Engineer: The target is a polyhydroxyalkanoic acid system protein from Bradymonadales: MSDISIKRPHGMNTEEAKAKVHGIVADIEGEFPSLVNNISWNDDKSHAKVKGKGFTGQFQVTDSDVMIDIDLSLFARPFKGKVEERIVSRMSEYFG

The starting antibody Fv, numbered sequentially along each chain, is: VH: QITLKESGPTLVKPTQTLTLTCTVSGFSLTDTLIHWIRQPPGKALEWLGVIYNPRFIVYNAAFMSRLTITKDNSKNQVVLTMNNMDPVDTATYYCARLRWEYLFLDYWGQGTLVTVSS VL: DIQMTQSPSSLSASVGDRVTITCKASQDIEDNLAWYQQKPGKAPKLLIYDATKRFTGVPDRFSGSGYGTDFTFTISSLQPEDIATYFCQQDGKAPFTFGQGTKLEIK

Backbone model:
């Protein structure tokens, strides 16, 4: 079970939702460059696997939902609330 | 300016309890993990443990039965208590900071040498 | 606990030489490896984190490489001020564990 699991309807076409998720992932990478080591996108850009020091994550876009799952390392776990709050804040900025 | 400073006794007799205080300035302890690490003379560094808050404390199993780490954010202090000291516990003791944004030890105190002898 | 084994334990080299120190982890630690410089009587100073990334203010002559279990630290052109003990540390799993160190001397 993931430490953080967020599922949210996006209410838009899938390509528009993908673009917003790409923006969120890029912002996270830019804010925490020492933490994010690798981002791997699938062929149609609907799924990102994000790996970094202290966490692994998945960002997924379906026809209806955006889904985010984050697992935190032992030393990152105390910051679960801050990480979740940050992700929710970015989701609100991009999806309203 | 970010600083950490270890303070406490430099000489302790066998079986006594060591108490060291790490006093910090230039940053907030609230969102910071503080690690304790020691270095016996001429030997490798040994990690002792880490504290974030009372619900998140991790001790090295090798020392766990003798260690207590506490944190007082309002005093900018982290305290290490180590029971039943032995001459093999003679070492320089360091506190060090880890921030969640980096997850590595970016600032260390200067260290304090604690000698355990009769 | 993850054992960190360094080689060599000591090294003597001339100014300008390329110096290489290796570190082997007993388990896969991915890139969760740091390299430190420690001068006598001083706290360790971080040089390399995440196996390959240079910490702020660290000169370009210091570099790191490796992934998994085998790691290398390199000084491309040894300077007189680089006399120190160098050691690796894994930071992927508690307890953090450290290599025994490599004492570097200038001929």
């Amino acid at each position: 079970m993931s430490d953080i699991s967020i599922k949210r309807p996006h209410g838009m076409n899938t390509e528009e939702a993908k673009a917003k998720v790409h923006g969120i992932v890029a912002d996270i990478e830019g804010e925490f460059p020492s933490l994010v080591n690798n981002i791997s996108w699938n062929d149609d850009k609907s799924h990102a696997k994000v790996k970094g020091k202290g966490f692994t994550g998945q960002f997924q876009v379906t026809d209806s939902d955006v889904m985010i799952d984050i697992d935190l390392s032992l030393f990152a776990r105390p910051f679960k609330g801050k990480v979740e709050e940050r992700i929710v804040s970015r989701m609100s900025e991009y999806f309203g | 300016q970010i600083t950490l400073k270890e303070s406490g006794p430099t000489l302790v007799k066998p079986t006594q309890t060591l108490t060291l205080t790490c006093t910090v300035s230039g940053f907030s302890l609230t969102d910071t993990l503080i690690h304790w690490i020691r270095q016996p003379p001429g030997k490798a560094l040994e990690w002792l443990g880490v504290i974030y808050n009372p619900r998140f404390i991790v001790y090295n199993a090798a020392f766990m039965s003798r260690l207590t780490i506490t944190k007082d954010n309002s005093k900018n202090q982290v305290v290490l208590t180590m029971n039943n000291m032995d001459p093999v516990d003679t070492a320089t003791y360091y506190c060090a900071r880890l921030r969640w944004e980096y997850l590595f030890l970016d600032y260390w105190g200067q260290g304090t040498l604690v000698t355990v002898s009769s | 606990d993850i054992q960190m084994t360094q080689s060599p334990s000591s090294l003597s080299a001339s100014v300008g030489d390329r110096v290489t120190i290796t570190c082997k982890a007993s388990q896969d630690i991915e890139d969760n490896l740091a390299w430190y410089q420690q001068k006598p009587g001083k706290a360790p100073k971080l040089l390399i984190y995440d196996a390959t990334k240079r910490f702020t203010g660290v000169p370009d002559r210091f570099s790191g490489s490796g992934y998994g279990t085998d790691f290398t630290f390199t000084i491309s052109s040894l300077q007189p001020e680089d006399i120190a003990t160098y050691f690796c540390q894994q930071d992927g799993k508690a307890p953090f564990t450290f290599g025994q160190g490599t004492k570097l001397e200038i001929k």

Analyst: All structures here are computed models, and the binding outcomes are predictions drawn from them, not measurements.

Engineer: VH E101 makes a backbone hydrogen bond to target S34, and VL E30 a salt bridge with target K51. Is VH E101->D + VL E30->R favourable or unfavourable?

Analyst: Neither; it looks neutral in the prediction, so the starting design remains the incumbent. VH D101 touches target F32 instead, and VL R30 finds no stable partner. The salt bridge appears dispensable.

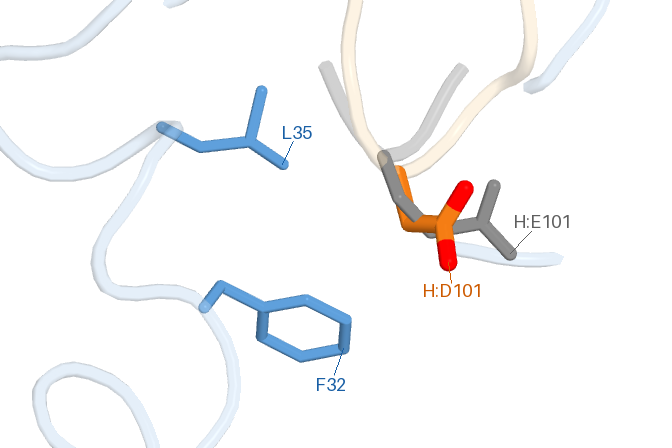
VH E101->D is shown with the old side chain gray, the new one orange, and target F32 and L35 blue. These views use one predicted model apiece and draw its polar contacts as dashes; the text goes by what most predictions agree on, which may be fewer bonds.

Engineer: VH F104 grazes target S34 and K53, while VL F96 rests against target F75. Is VH F104->I + VL F96->L worth it?

Analyst: Probably, yes. A gain in binding is predicted, making this the incumbent. VL L96 still meets target F75, VH I104 skims target K53, and VH L33 and L103 now reach target F75 and F79, respectively. Smaller side chains may let their neighbours settle closer, though neither mutation can be credited alone.

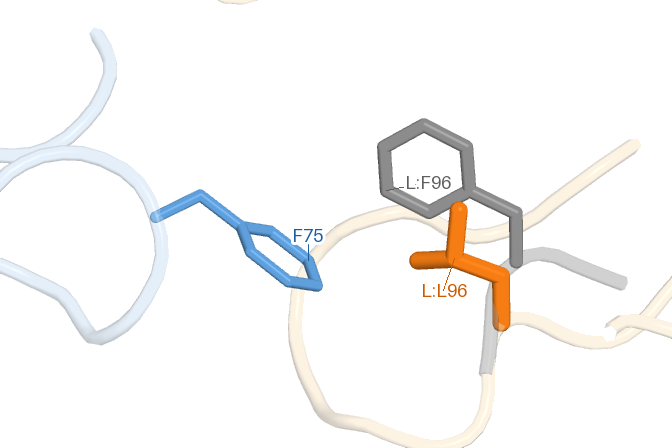
VL F96->L is shown beside target F75.

Engineer: VH L33, in CDR-H1, lies against target F75, P78 and F79. Would VH L33->F hurt the binder's grip?

Analyst: Yes, it is expected to weaken binding. The variant has no reliable modelled placement, so crowding by the larger ring is only a guess.

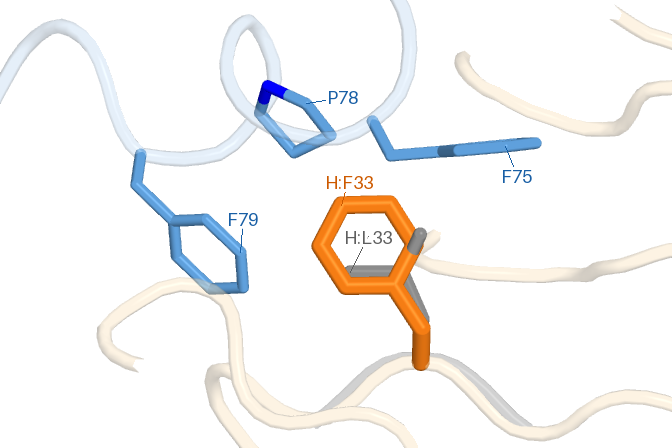
VH L33->F is overlaid on the incumbent's pose, with target F75, P78 and F79.

Engineer: Take that leucine again, along with VH Y102, which brushes target S34, L35 and K53. Does VH L33->N + VH Y102->F improve binding, or is it a liability?

Analyst: It's a predicted liability. VH N33 hydrogen-bonds to the backbone of target F75 and keeps F79 but loses P78, while VH F102 leans on target S34. A polar amide may be a poor exchange for leucine on this hydrophobic patch.

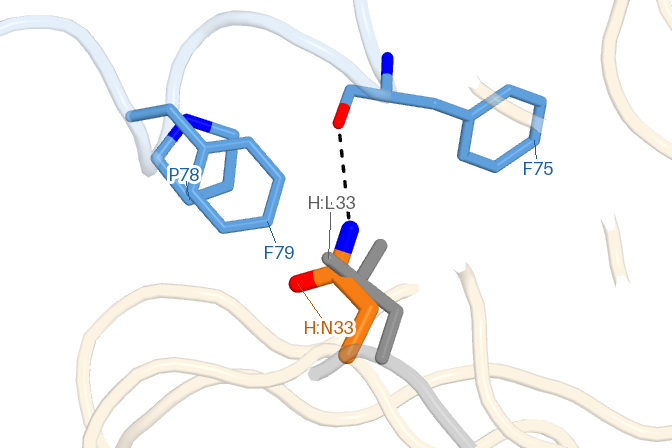
VH L33->N is shown with target F75, P78 and F79.

Engineer: In CDR-H3, VH E101 now only skims target S34 and L35, and VH L103 contacts target K53, A76 and F79. Is VH E101->L + VH L103->I favourable or unfavourable?

Analyst: Neither; predicted binding is about the same, and the incumbent stays. VH L101 reaches target F32, and VH I103 keeps leucine's partners, which suggests that a similar aliphatic side chain is tolerated there.

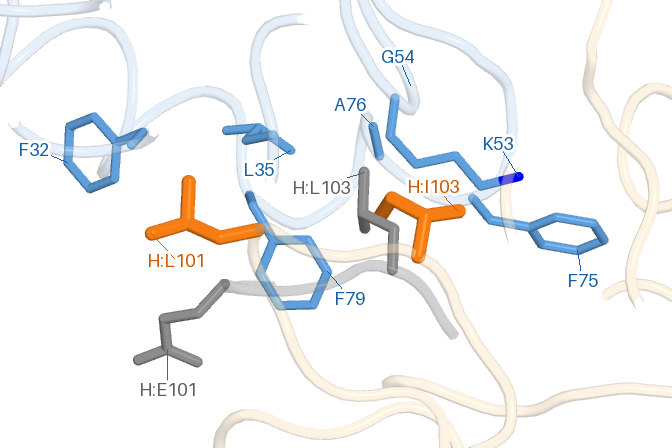
VH E101->L + VH L103->I is shown with target residues including F32, K53, A76 and F79.

Engineer: I'm thinking about VH W100->L, where the CDR-H3 tryptophan touches target F79, K82 and V83. Worth it?

Analyst: Probably, yes. A large gain is predicted, and this becomes the incumbent. VH L100 keeps target F79 and K82, while VH D31 stops pressing against that lysine. No added contact explains the gain; perhaps a compact hydrophobic side chain fits beside the target helix more easily than an indole.

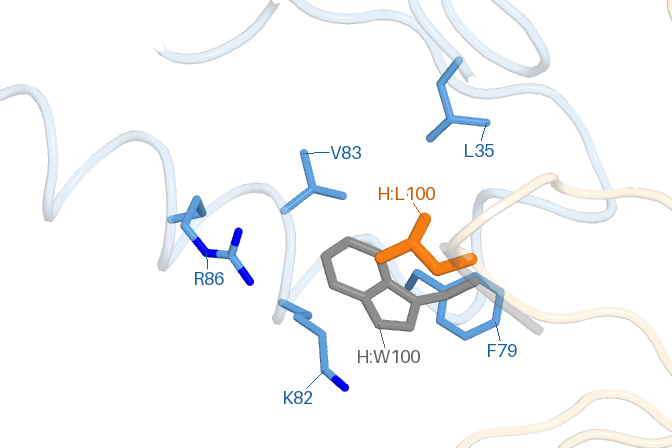
VH W100->L is shown with target L35, F79, K82, V83 and R86.

Engineer: VH Y102 now rests on target S34, and VH L103 sits among target L35, K53, A76 and F79. Would VH Y102->F + VH L103->M hurt the grip?

Analyst: Yes, modelled binding weakens sharply. VH F102 keeps target S34, but VH M103 trades target F79 for F75, and VH L33 loses target P78. Unbranched methionine may fill the site less well, though the missing tyrosine hydroxyl could also matter.

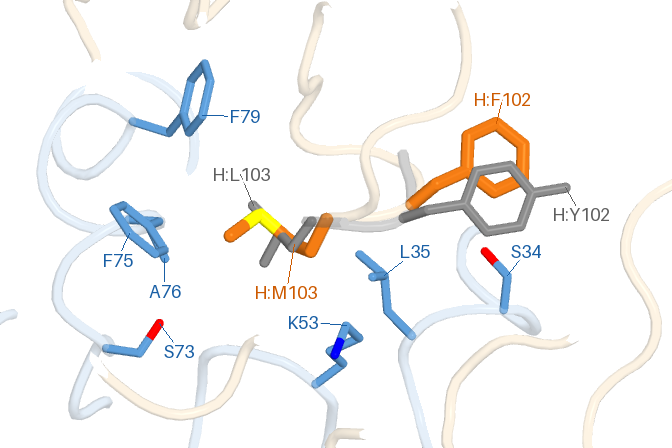
VH Y102->F + VH L103->M is shown with target residues including S34, L35, K53, F75 and F79.

Engineer: VH R99 hardly reaches target F79, and VL D50, in CDR-L2, lies against target K53 in a salt bridge. Does VH R99->T + VL D50->R improve binding, or is it a liability?

Analyst: It improves predicted binding, and both mutations carry forward. VL R50 hydrogen-bonds to target N37 and the backbone of S34 and L35, and lies along target N37 and K53. The binder's own VL K53 loses its bond to target N37, and VH T99 stays peripheral. Arginine's reach and hydrogen bonds plausibly outweigh the lost salt bridge, but its effect isn't isolated.

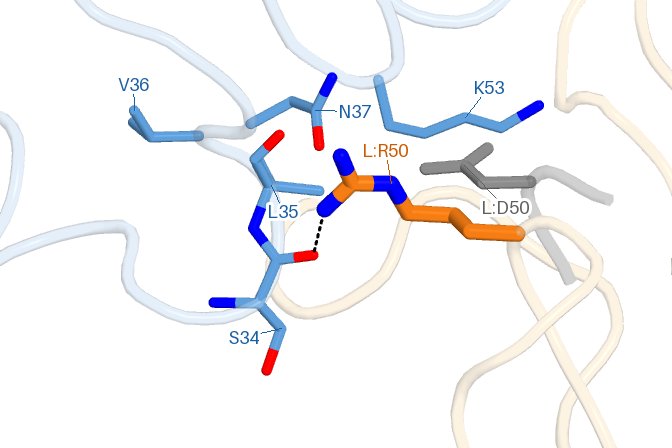
VL D50->R is shown with target S34, L35, V36, N37 and K53.

Engineer: VH L100 now meets target F32, F79 and V83, and VH L103 still contacts target L35, K53, A76 and F79. Is VH L100->N + VH L103->Y favourable or unfavourable?

Analyst: Strongly unfavourable, by the prediction. VH N100 retains only target F79, while VH Y103 keeps the same partners. New polar contacts elsewhere, including VL E30 with target K51, don't compensate. Lost hydrophobic contact, tyrosine's bulk or both could be responsible.

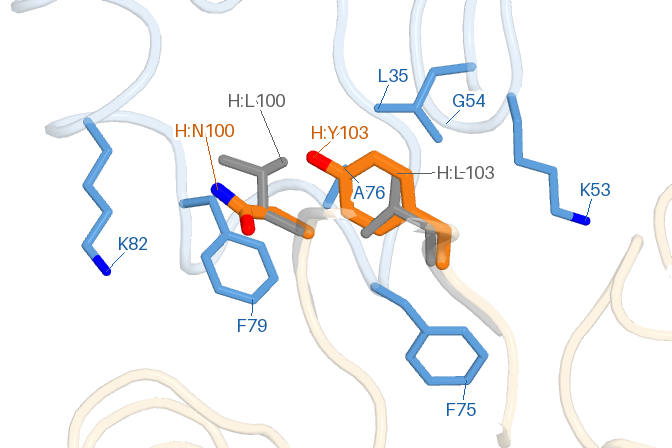
VH L100->N + VH L103->Y is shown with target residues including L35, K53, A76, F79 and K82.

Engineer: VH V50, in CDR-H2, touches target F75. Is VH V50->I worth making?

Analyst: Probably not; binding is predicted to fall. VH I50 still touches target F75, but VL R50 loses its bond to the target L35 backbone and its close fit against N37. The extra carbon may nudge the binder out of position.

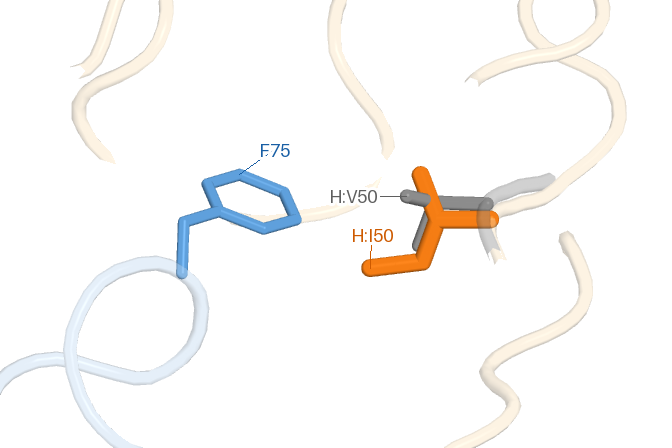
VH V50->I is shown beside target F75.

Engineer: Would VH Y102->Q + VH L103->Q hurt the grip? The tyrosine sits on target S34, and the leucine against target L35, K53, A76 and F79.

Analyst: Yes, weaker binding is expected. VH Q102 hydrogen-bonds to target S34, and VH Q103 to the backbone of target F75 and A76. However, VH Q103 misses target F79, and VH L100 loses target F32. The new bonds probably don't repay the cost of taking polar groups out of water.

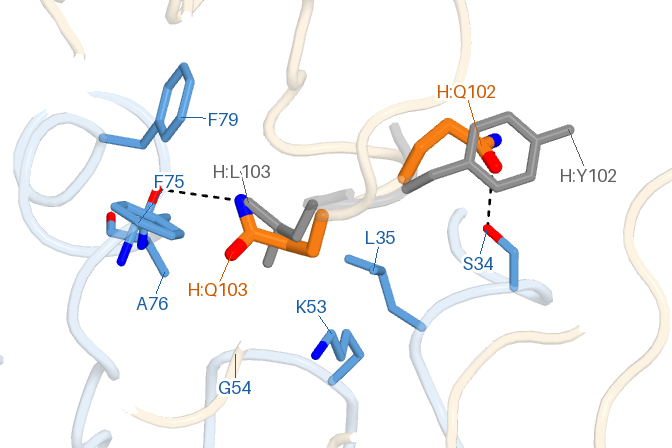
VH Y102->Q + VH L103->Q is shown with target residues including S34, F75, A76 and F79.

Engineer: With that same leucine between target L35, K53, A76 and F79, is VH L103->W alone an improvement or a liability?

Analyst: A severe liability, as computed. The model can't place this variant with confidence, so its contacts are unknown. Tryptophan may simply be too large for the site.

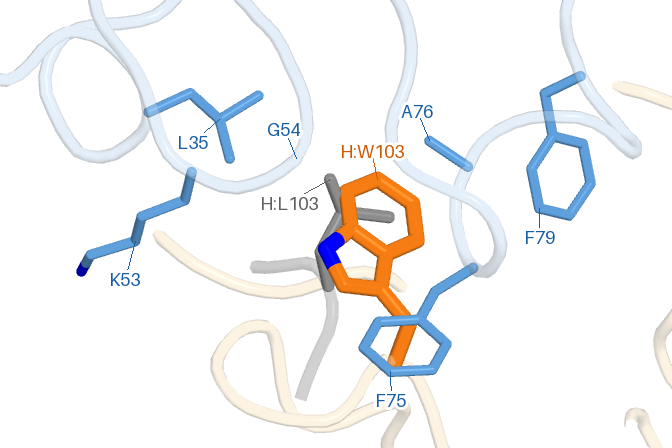
VH L103->W is shown with target residues including L35, K53, A76 and F79.

Engineer: VH F56, in CDR-H2, covers target L74 and P78, while framework VL Y49 just brushes target S34. Is VH F56->S + VL Y49->A favourable or unfavourable?

Analyst: Unfavourable in the prediction. VH S56 only grazes target P78, VL A49 has no lasting contact, and VL R50 fits less closely against target N37. Uncovering the hydrophobic target residues is a likely cost, though either mutation may contribute.

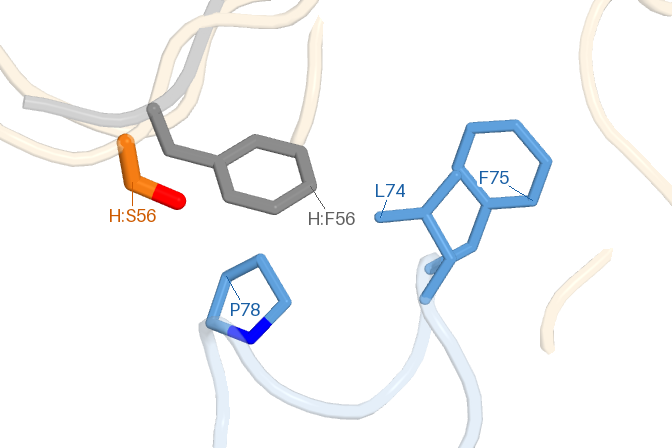
VH F56->S is shown with target L74, F75 and P78.

Engineer: What about VH F56->Q + VL N32->Y? It replaces the ring on target L74 and P78, plus a CDR-L1 asparagine hydrogen-bonded to target K53. Worth it?

Analyst: Probably not; binding is predicted to fall steeply. VH Q56 keeps target P78 but not L74, and VL Y32 touches target K53 without the hydrogen bond. Both losses may count, despite a new backbone hydrogen bond between VH L103 and that lysine.

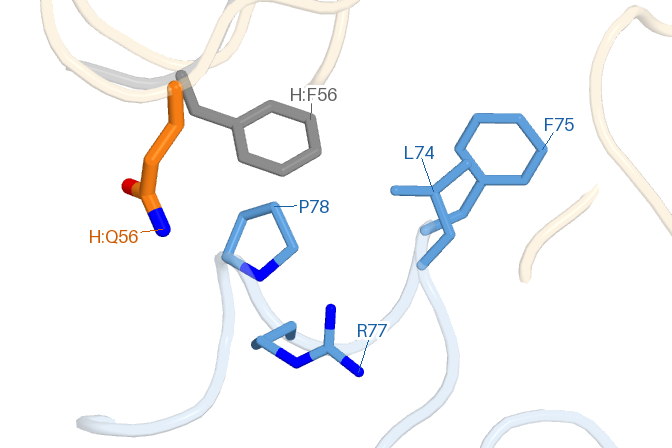
VH F56->Q is shown with target L74, F75, R77 and P78.

Engineer: VH L33 spans target F75, P78 and F79, and VH T99 scarcely meets target F79. Would VH L33->V + VH T99->A hurt the grip?

Analyst: Yes, predicted binding is much weaker. VH V33 keeps target P78 and F79, but both it and VH V50 lose target F75. VH A99 remains marginal. Valine may be too short, although an effect of alanine on the CDR-H3 loop can't be excluded.

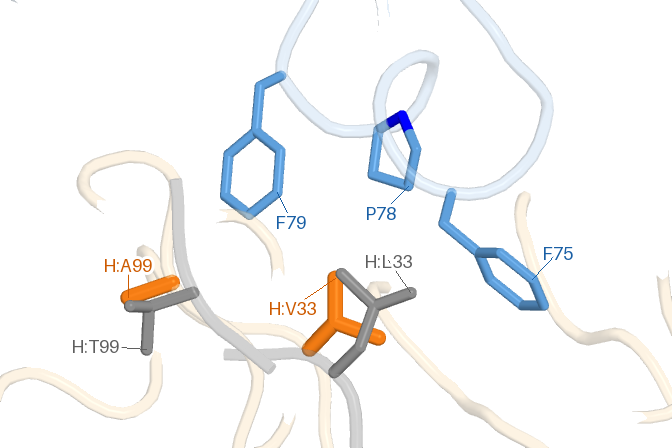
VH L33->V + VH T99->A is shown with target F75, P78 and F79.

Engineer: With VH F56 on target L74 and P78, and VH Y102 on target S34, does VH F56->L + VH Y102->Q improve binding, or is it a liability?

Analyst: It's a large predicted liability. VH Q102 still touches target S34, but VH L56 reaches only target P78. Every replacement of VH F56 loses target L74, suggesting that the ring's reach matters, though each comes with another mutation.

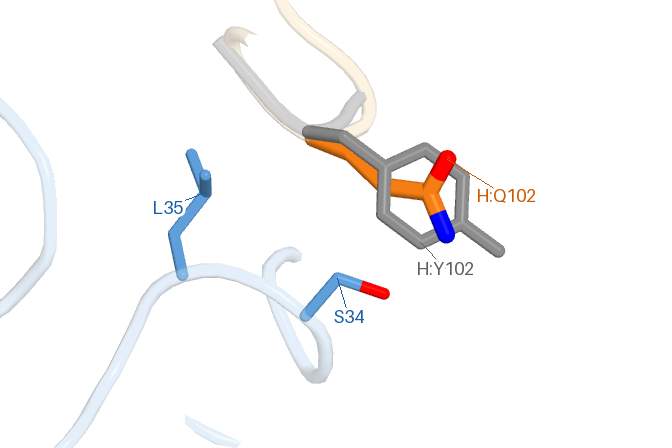
VH Y102->Q is shown with target S34 and L35.

Engineer: Which design is best overall?

Analyst: The incumbent carrying VH R99->T + VH W100->L + VH F104->I + VL D50->R + VL F96->L. It is predicted to bind far better than the start, with a confidently modelled interface. Its sequence is: VH: QITLKESGPTLVKPTQTLTLTCTVSGFSLTDTLIHWIRQPPGKALEWLGVIYNPRFIVYNAAFMSRLTITKDNSKNQVVLTMNNMDPVDTATYYCARLTLEYLILDYWGQGTLVTVSS VL: DIQMTQSPSSLSASVGDRVTITCKASQDIEDNLAWYQQKPGKAPKLLIYRATKRFTGVPDRFSGSGYGTDFTFTISSLQPEDIATYFCQQDGKAPLTFGQGTKLEIK

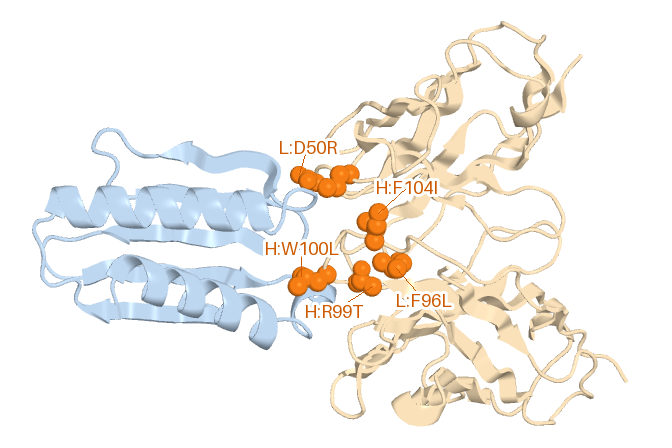
The final complex is shown with the target pale blue, the binder pale orange, and side chains that differ from the start as orange spheres.

Engineer: What does this target want from a binder?

Analyst: The predictions favour closely fitted hydrophobic cover over target L74, F75, P78 and F79. That means leucine at VH 33, 100 and 103, valine at VH 50 and phenylalanine at VH 56, with isoleucine apparently tolerated at VH 103. VH H35, VH W47 and VL L96 also surround target F75, while VH Y52 meets target P78 and F79.

On the polar side, the favoured design has VL R50 hydrogen-bonding to target S34, L35 and N37. VL N32 and D91 hold target K53, and VH D31 pairs with target K82.

The clearest thing to avoid is excess bulk: phenylalanine at VH 33, isoleucine at VH 50 and tryptophan at VH 100 or 103 each give weaker predicted binding. Paired mutations also argue, less directly, against valine at VH 33, leucine at VH 56, methionine at VH 103, and polar replacements at VH 33, 56, 100 or 103, even when they add hydrogen bonds.